Designing a minibinder against a bacterial acyl-CoA thioesterase

A helix-borne cysteine marked this site on a bacterial acyl-CoA thioesterase, along with two methionines and a fringe of charged side chains. The binder was a helical miniprotein of 63 residues. Every structure and binding outcome described here was computed, and none was measured.

Target sequence: MFQFIRERQIGWGDLDSAGIVYYPRYYEWIDTTNHFMFDAIGLNHKMLLHCRHLQFPLVESRCTYIKPGRYMDKIRIISEIEEIGRKTITLKTRIVLAEDHSLLAEGMEKRICIDASDPEHLKAQDIPEDILTMLREKQMDCDKNIR

Starting binder sequence: RPRPKPSMSPEDKANYLALRLLNAKSREEAEDLIDQALEVAKEDPEAVRRAARWAARYLLENR

Predicted complex (target, then binder):
């Protein structure tokens, strides 16, 4: 199973008034990491929109908070493809301490394939077979990509 | 080496090969993908031409 790993360090601006990670930061980190994962597997969102007239917007996202993130913690944001449906892709993300991989948060995003060829009439469609093939190859791939 | 599925239409094969070519990591991989695209072009040259056009546009717009 292909994993995309993004590393970062928790900064002052990531904290809430209690001195732990402000929860919407986890959503931002998950979403950005999944954009980078799409680029890394060859399905860059800009290419998909402008050259293939496809978008993969969110239809669902969730995050479960296990352990607080603290100032200066080094973390890994680890995303993988959990499920590939006819029109949808479900992505799983874990946020862990880099030191020992203890779990801080875990999340999911479900995205849907949208035909954007007419921007005034966006419409869900089946994921094209070439894109499905790319996604399935990465779902079965054991390589890791760290950025 | 991953290849397009035989059941794919020529257009799906051409698009798959174009996606792979944009992400190729070596000259050897790129040359193999081009050979595969030439085989698809024997069946449907317009499908390959369309895929090459969008792939080229992406490369030019993202340099």
């Amino acid at each position: 199973m292909f994993q995309f790993i993004r590393e970062r360090q928790i900064g002052w601006g990531d904290l809430d008034s209690a001195g732990i990670v402000y929860y919407p930061r986890y959503y931002e980190w998950i979403d950005t990491t999944n954009h980078f994962m799409f680029d890394a597997i060859g399905l860059n969102h800009k290419m998909l929109l402008h050259c293939r007239h496809l978008q993969f917007p969110l239809v669902e996202s969730r995050c479960t908070y296990i352990k607080p993130g603290r100032y200066m913690d080094k973390i890994r944001i680890i995303s993988e493809i959990e499920e590939i449906g006819r029109k949808t892709i479900t992505l799983k993300t874990r946020i862990v301490l880099a030191e020992d991989h203890s779990l801080l948060a875990e999340g999911m995003e479900k995205r849907i394939c949208i035909d954007a060829s007419d921007p005034e009439h966006l419409k869900a469609q089946d994921i094209p077979e070439d894109i499905l093939t790319m996604l399935r190859e990465k779902q079965m791939d054991c390589d890791k990509n760290i950025r | 080496r991953p290849r397009p599925k035989p059941s794919m239409s020529p257009e799906d094969k051409a698009n798959y090969l174009a996606l792979r070519l944009l992400n190729a990591k070596s000259r050897e991989e790129a040359e193999d993908l081009i050979d595969q695209a030439l085989e698809v072009a024997k069946e449907d040259p317009e499908a390959v031409r369309r895929a090459a056009r969008w792939a080229a546009r992406y490369l030019l717009e993202n340099r």

In the starting model, the binder's N-terminal loop and helix 1 lay along the target's helical stretch from E129 to E137, while binder helix 3 covered the target's M47, C51 and R52. All substitutions were made in the binder. Each trial was built on and compared with the best design so far, called the parent.

1. The first trial combined N to I at position 15 with Y to F at position 58. In helix 1, N15 had rested against the target's R52 and D130; in helix 3, Y58 had covered target residues N44, M47 and C51. The variant was predicted to bind more weakly and was dropped. It could not be placed reliably on the target. Both substitutions removed polar groups near polar partners, and either could have been responsible.

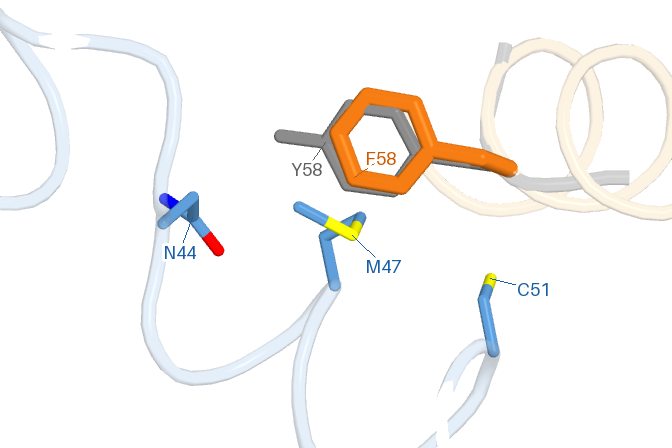
Y to F at position 58, overlaid on the parent's pose near target N44, M47 and C51, with the old side chain gray, the new one orange and target residues blue. These views use one predicted model apiece and draw its polar contacts as dashes; the text goes by what most predictions agree on, which may be fewer bonds.

2. Y to F at position 16 altered a helix 1 residue that lay across the target's D130, T133 and M134 and hydrogen-bonded to its E137. Predicted affinity decreased, and the tyrosine stayed. No dependable binding geometry emerged. Since phenylalanine lacks only the hydroxyl, the bond to E137 probably helped hold the binder in place.

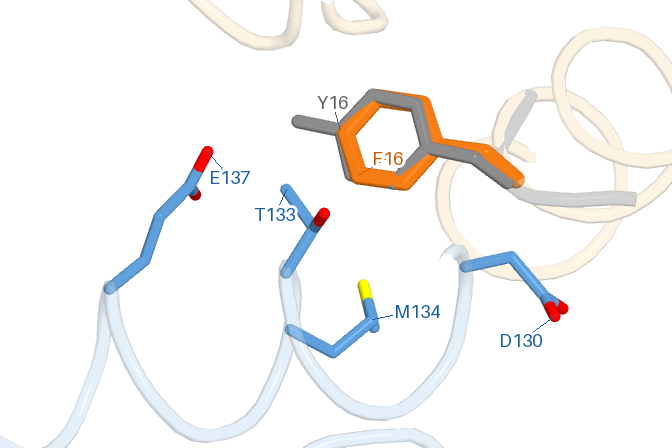
Y to F at position 16, with target D130, T133, M134 and E137.

3. This trial made K to S at position 5, N to H at position 15, L to M at position 19 and I to V at position 34. The loop residue K5 had formed a salt bridge with target E129, N15 had touched target R52 and D130, and L19 had nestled among target L43, M47, D130 and M134. I34, in helix 2, had no lasting target contact. The set gave a predicted loss and was discarded. Its placement was uncertain, and no single cause could be separated out.

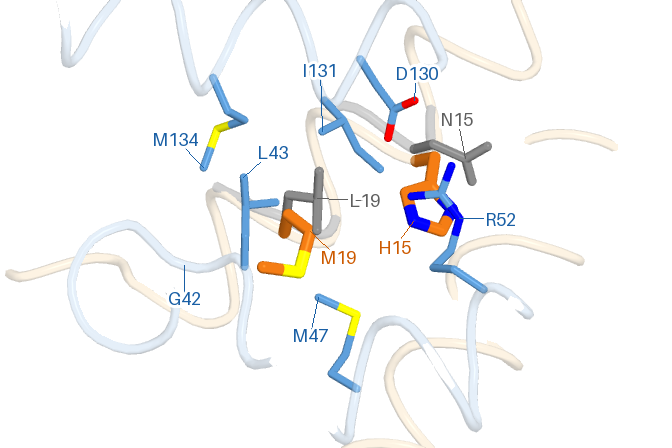
L to M at position 19 and N to H at position 15, overlaid on the parent's pose near target L43, M47, R52, D130 and M134.

4. Y to W at position 58 was tested alone, replacing the ring that covered the target's N44, M47 and C51. This design was predicted to bind more tightly and became the parent. The tryptophan kept those neighbors and also reached target K46. Its broader ring probably buried more of the sulfur-containing side chains and the lysine's hydrocarbon stem.

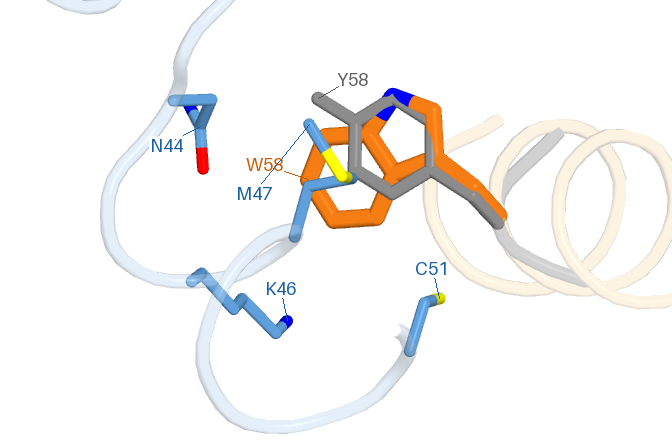
Y to W at position 58, with target N44, K46, M47 and C51.

5. P to L at position 2 accompanied N to Q at position 15. The loop proline had leaned on target E137, and the asparagine on target R52 and D130. A large predicted loss ruled the pair out. The modelled complex was too uncertain to interpret, though a looser loop or an overlong amide at position 15 could have been the cause.

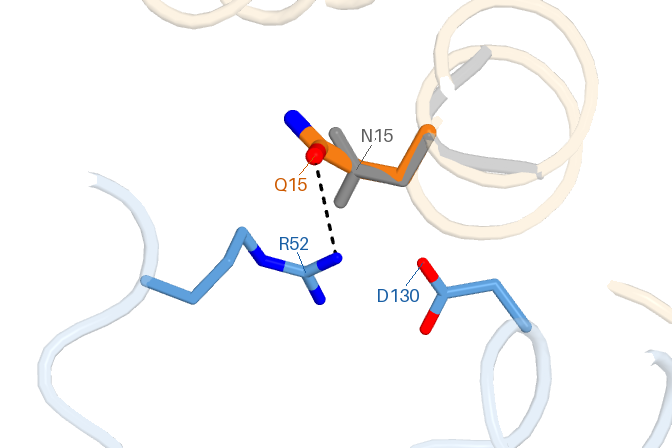
N to Q at position 15, with target R52 and D130.

6. Next came M to Y at position 8 and D to Q at position 12. In the loop, M8 had contacted target E129 and T133; in helix 1, D12 had touched target E129 and sat near the like charge of target D130. The variant was predicted to bind far more weakly and was set aside. It had no trustworthy docked position. Any relief from removing the charge may have been outweighed by a rigid ring replacing the pliable methionine, but neither substitution was tested alone.

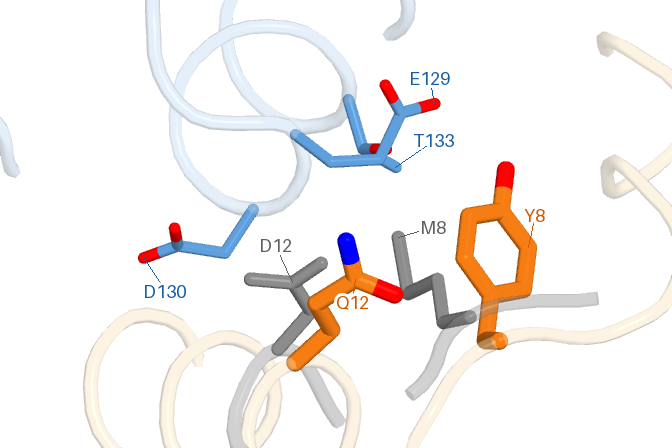
M to Y at position 8 and D to Q at position 12, with target E129, D130 and T133.

7. The substitutions were P to K at position 2, K to T at position 5 and N to E at position 23. P2 had touched target E137, K5 had been near the similarly charged target R136, and N23 in helix 1 had grazed target D39 and G42. Predicted affinity decreased, so the parent stood. The binding mode was unresolved; repulsion between the new glutamate and target D39 was one possible contributor.

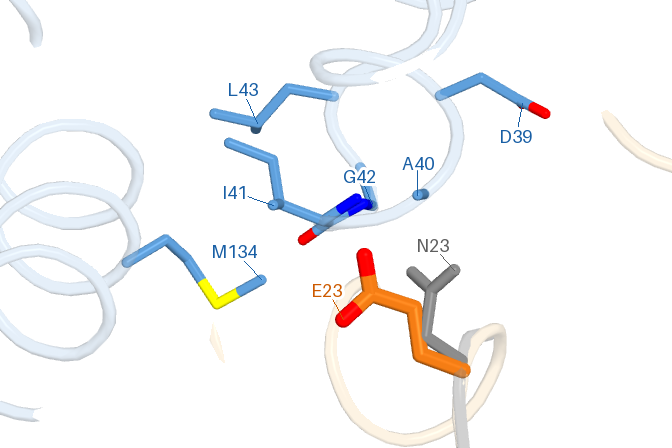
N to E at position 23, overlaid on the parent's pose near target D39, G42, L43 and M134.

8. N to R at position 15 changed only the residue lying against the target's R52 and D130. The result was a large predicted loss, and asparagine was retained. No credible arrangement of the complex was found. Arginine might have paired with the aspartate, but it also brought bulk and positive charge beside the target's arginine. A snug spot suited to a small polar residue would fit this and the earlier trials at position 15.

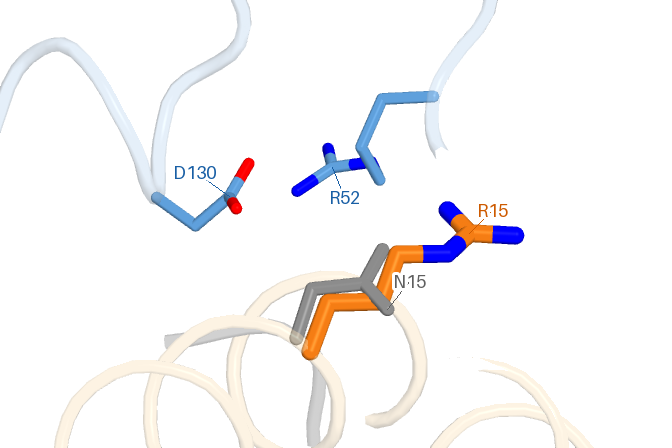
N to R at position 15, overlaid on the parent's pose near target R52 and D130.

9. Helix 1 received A to G at position 18, R to K at position 20 and L to V at position 22. Only R20 had made steady contact, with target M134. Predicted affinity increased, and all three were carried forward. K20 stayed against M134 and formed a salt bridge with target E137, while V22 met target M47. G18 remained out of contact. The binder's N23 gained a hydrogen bond to the backbone of target G42, and its L19 left target L43. The smaller side chains may have let the helix settle differently, though the credit could not be divided.

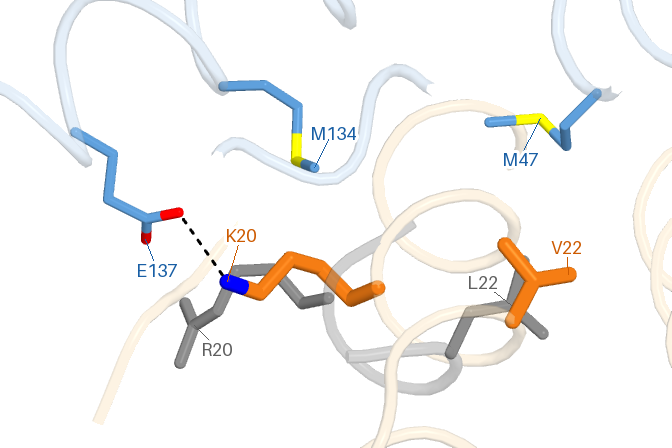
R to K at position 20 and L to V at position 22, with target M47, M134 and E137.

10. N to W at position 62 replaced a residue at the end of helix 3 that only brushed target K46. The variant was predicted to bind more weakly and was not kept. Yet the tryptophan lay against target K46, H50 and C51, its backbone hydrogen-bonded to K46, and the binder's L19 regained target L43. These added contacts did not explain the outcome.

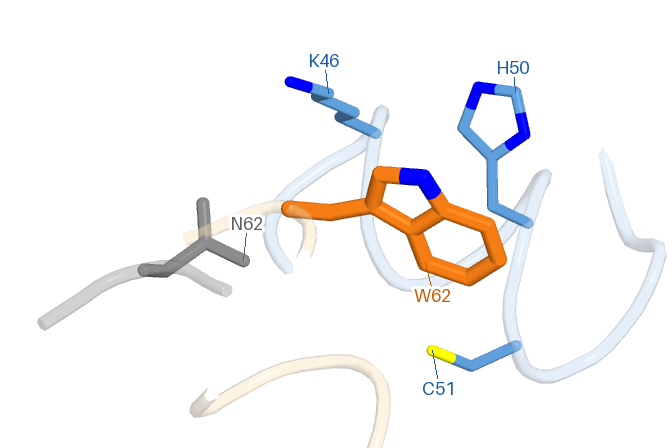
N to W at position 62, with the parent overlaid on the new pose near target K46, H50 and C51.

11. The N-terminal loop took P to Y at position 2, R to K at position 3 and K to V at position 5. P2 and, faintly, R3 had touched target E137, while K5 had bridged to target E129 close to target R136. Predicted affinity was essentially unchanged, and the parent remained. Y2 and K3 made no persistent contact, V5 just skimmed E129, and the binder's M8 picked up target D130. The lost loop contacts apparently mattered little, or were offset.

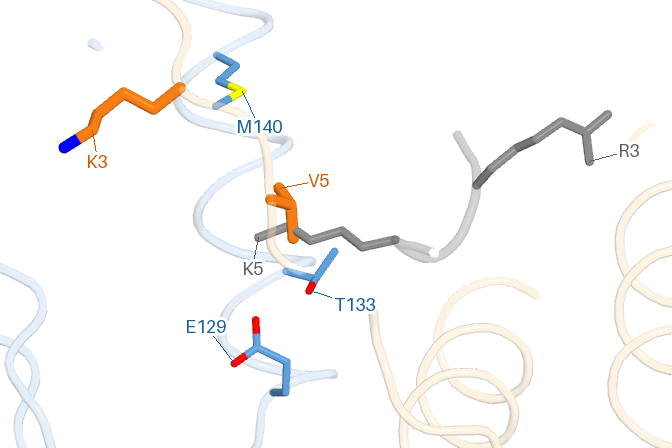
K to V at position 5 and R to K at position 3, with the parent overlaid on the new pose near target E129, T133 and M140.

12. R to G at position 53 and L to R at position 60 changed helix 3 residues with no regular target contact. The pair produced a predicted gain and entered the parent. Neither new residue engaged the target, although the binder's M8 gained contact with target D130. That contact had also appeared in trial 11 without benefit, so the reason was unclear.

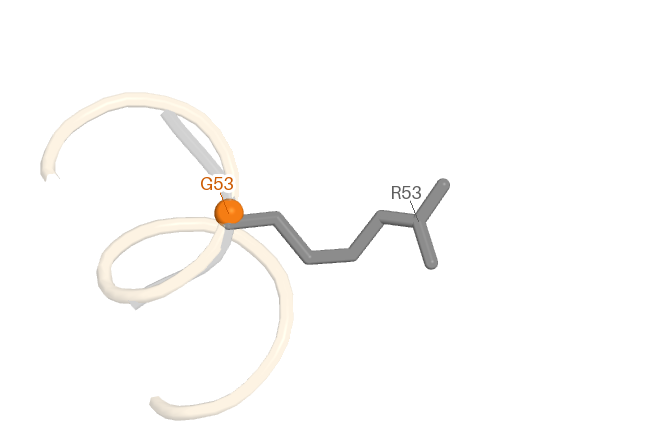
R to G at position 53, with no target residue close enough to draw.

13. E to R at position 31 reversed a charge in helix 2, off the interface. The variant was predicted to bind about as tightly as the parent and was not adopted. The arginine also made no stable contact, probably lying too far from the target to matter.

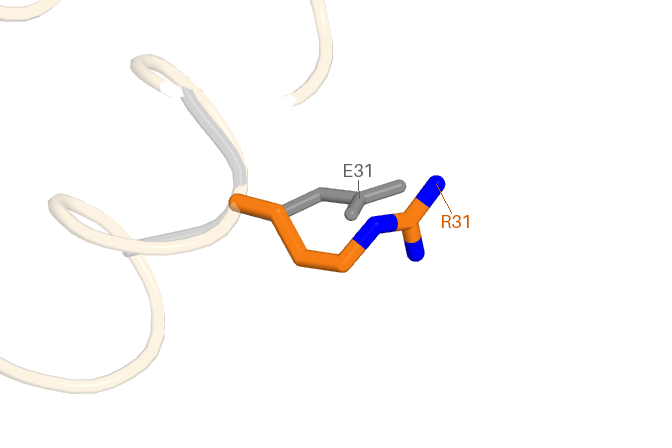
E to R at position 31, with no target residue close enough to draw.

14. K to R at position 20 was paired with V to I at position 22. K20 had touched target M134 and bridged to target E137, and V22 had rested on target M47. A predicted loss left the parent in place. Both methionine contacts survived, but the bridge disappeared, as did contact between binder M8 and target D130. Elsewhere, binder P2 and Y16 settled against E137, and binder K5 paired with target E129. Together with trial 9, this suggested that lysine suited position 20 better, although the bulkier isoleucine could also have been at fault.

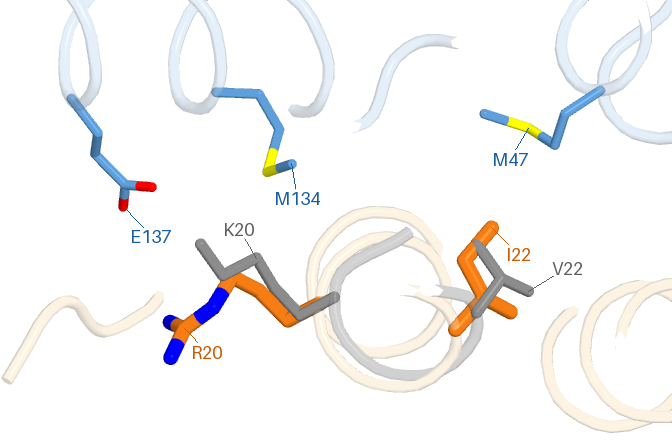
K to R at position 20 and V to I at position 22, with target M47, M134 and E137.

15. This variant carried M to I at position 8, W to E at position 54 and N to P at position 62. M8 had touched target E129 and D130, W54 in helix 3 had covered target C51 and R52, and N62 had grazed target K46. Predicted affinity decreased sharply, and the variant was rejected. Its position on the target was undetermined. Trading a broad aromatic face for a charge was a plausible cause, but the branched isoleucine or helix-breaking proline may have contributed.

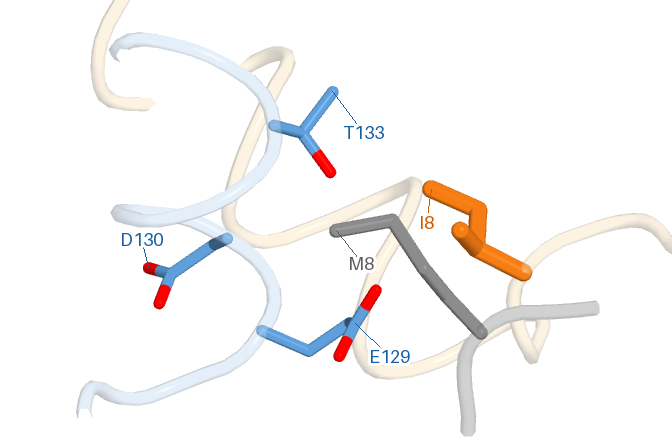
M to I at position 8, with target E129, D130 and T133.

16. K to P at position 5 came with L to A at position 38, A to L at position 52 and L to I at position 59. K5 had sat near the like charge of target R136; the others, in helices 2 and 3, had no consistent target contact. The design was predicted to bind more tightly and became the parent. Of the new residues, only P5 touched the target, at T133. It may have stiffened the loop and eased repulsion, but the other substitutions could have helped through the binder's own fold.

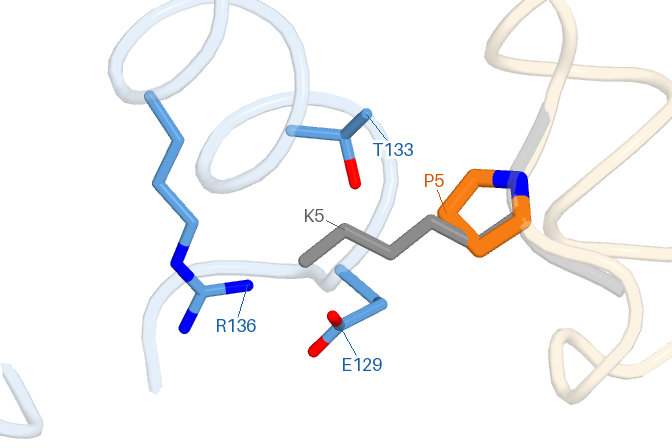
K to P at position 5, with target E129, T133 and R136.

The design from trial 16 was the best overall, combining the substitutions from trials 4, 9, 12 and 16. It had a confidently modelled interface and was predicted to bind far more tightly than the starting binder.

Final binder sequence: RPRPPPSMSPEDKANYLGLKLVNAKSREEAEDLIDQAAEVAKEDPEAVRRALGWAARWIRENR

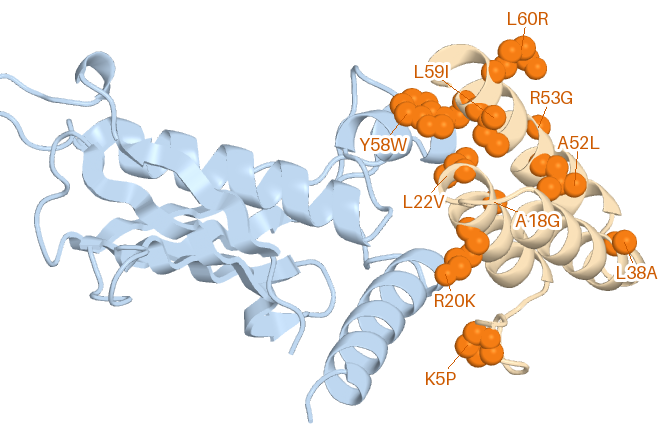
The final complex, with the target pale blue, the binder pale orange and side chains that differ from the start shown as orange spheres.

The predictions favored aromatic cover over the target's M47 and C51 patch, with tryptophan at binder position 58 and the original W54 beside it. On helix 1, they favored tyrosine at position 16, whose hydroxyl bonded to target E137, and a small polar asparagine at position 15 against target R52 and D130. Positions 15, 16 and 58 had the support of single substitutions. Less directly, the models favored leucine at 19 and valine at 22 against the target's methionines, lysine at 20 reaching target E137, asparagine at 23 bonding to the backbone of target G42, and proline at 5 and methionine at 8 in the loop. They argued against bulk or positive charge at position 15, loss of the hydroxyl at 16, and tryptophan at 62 despite its extra contacts.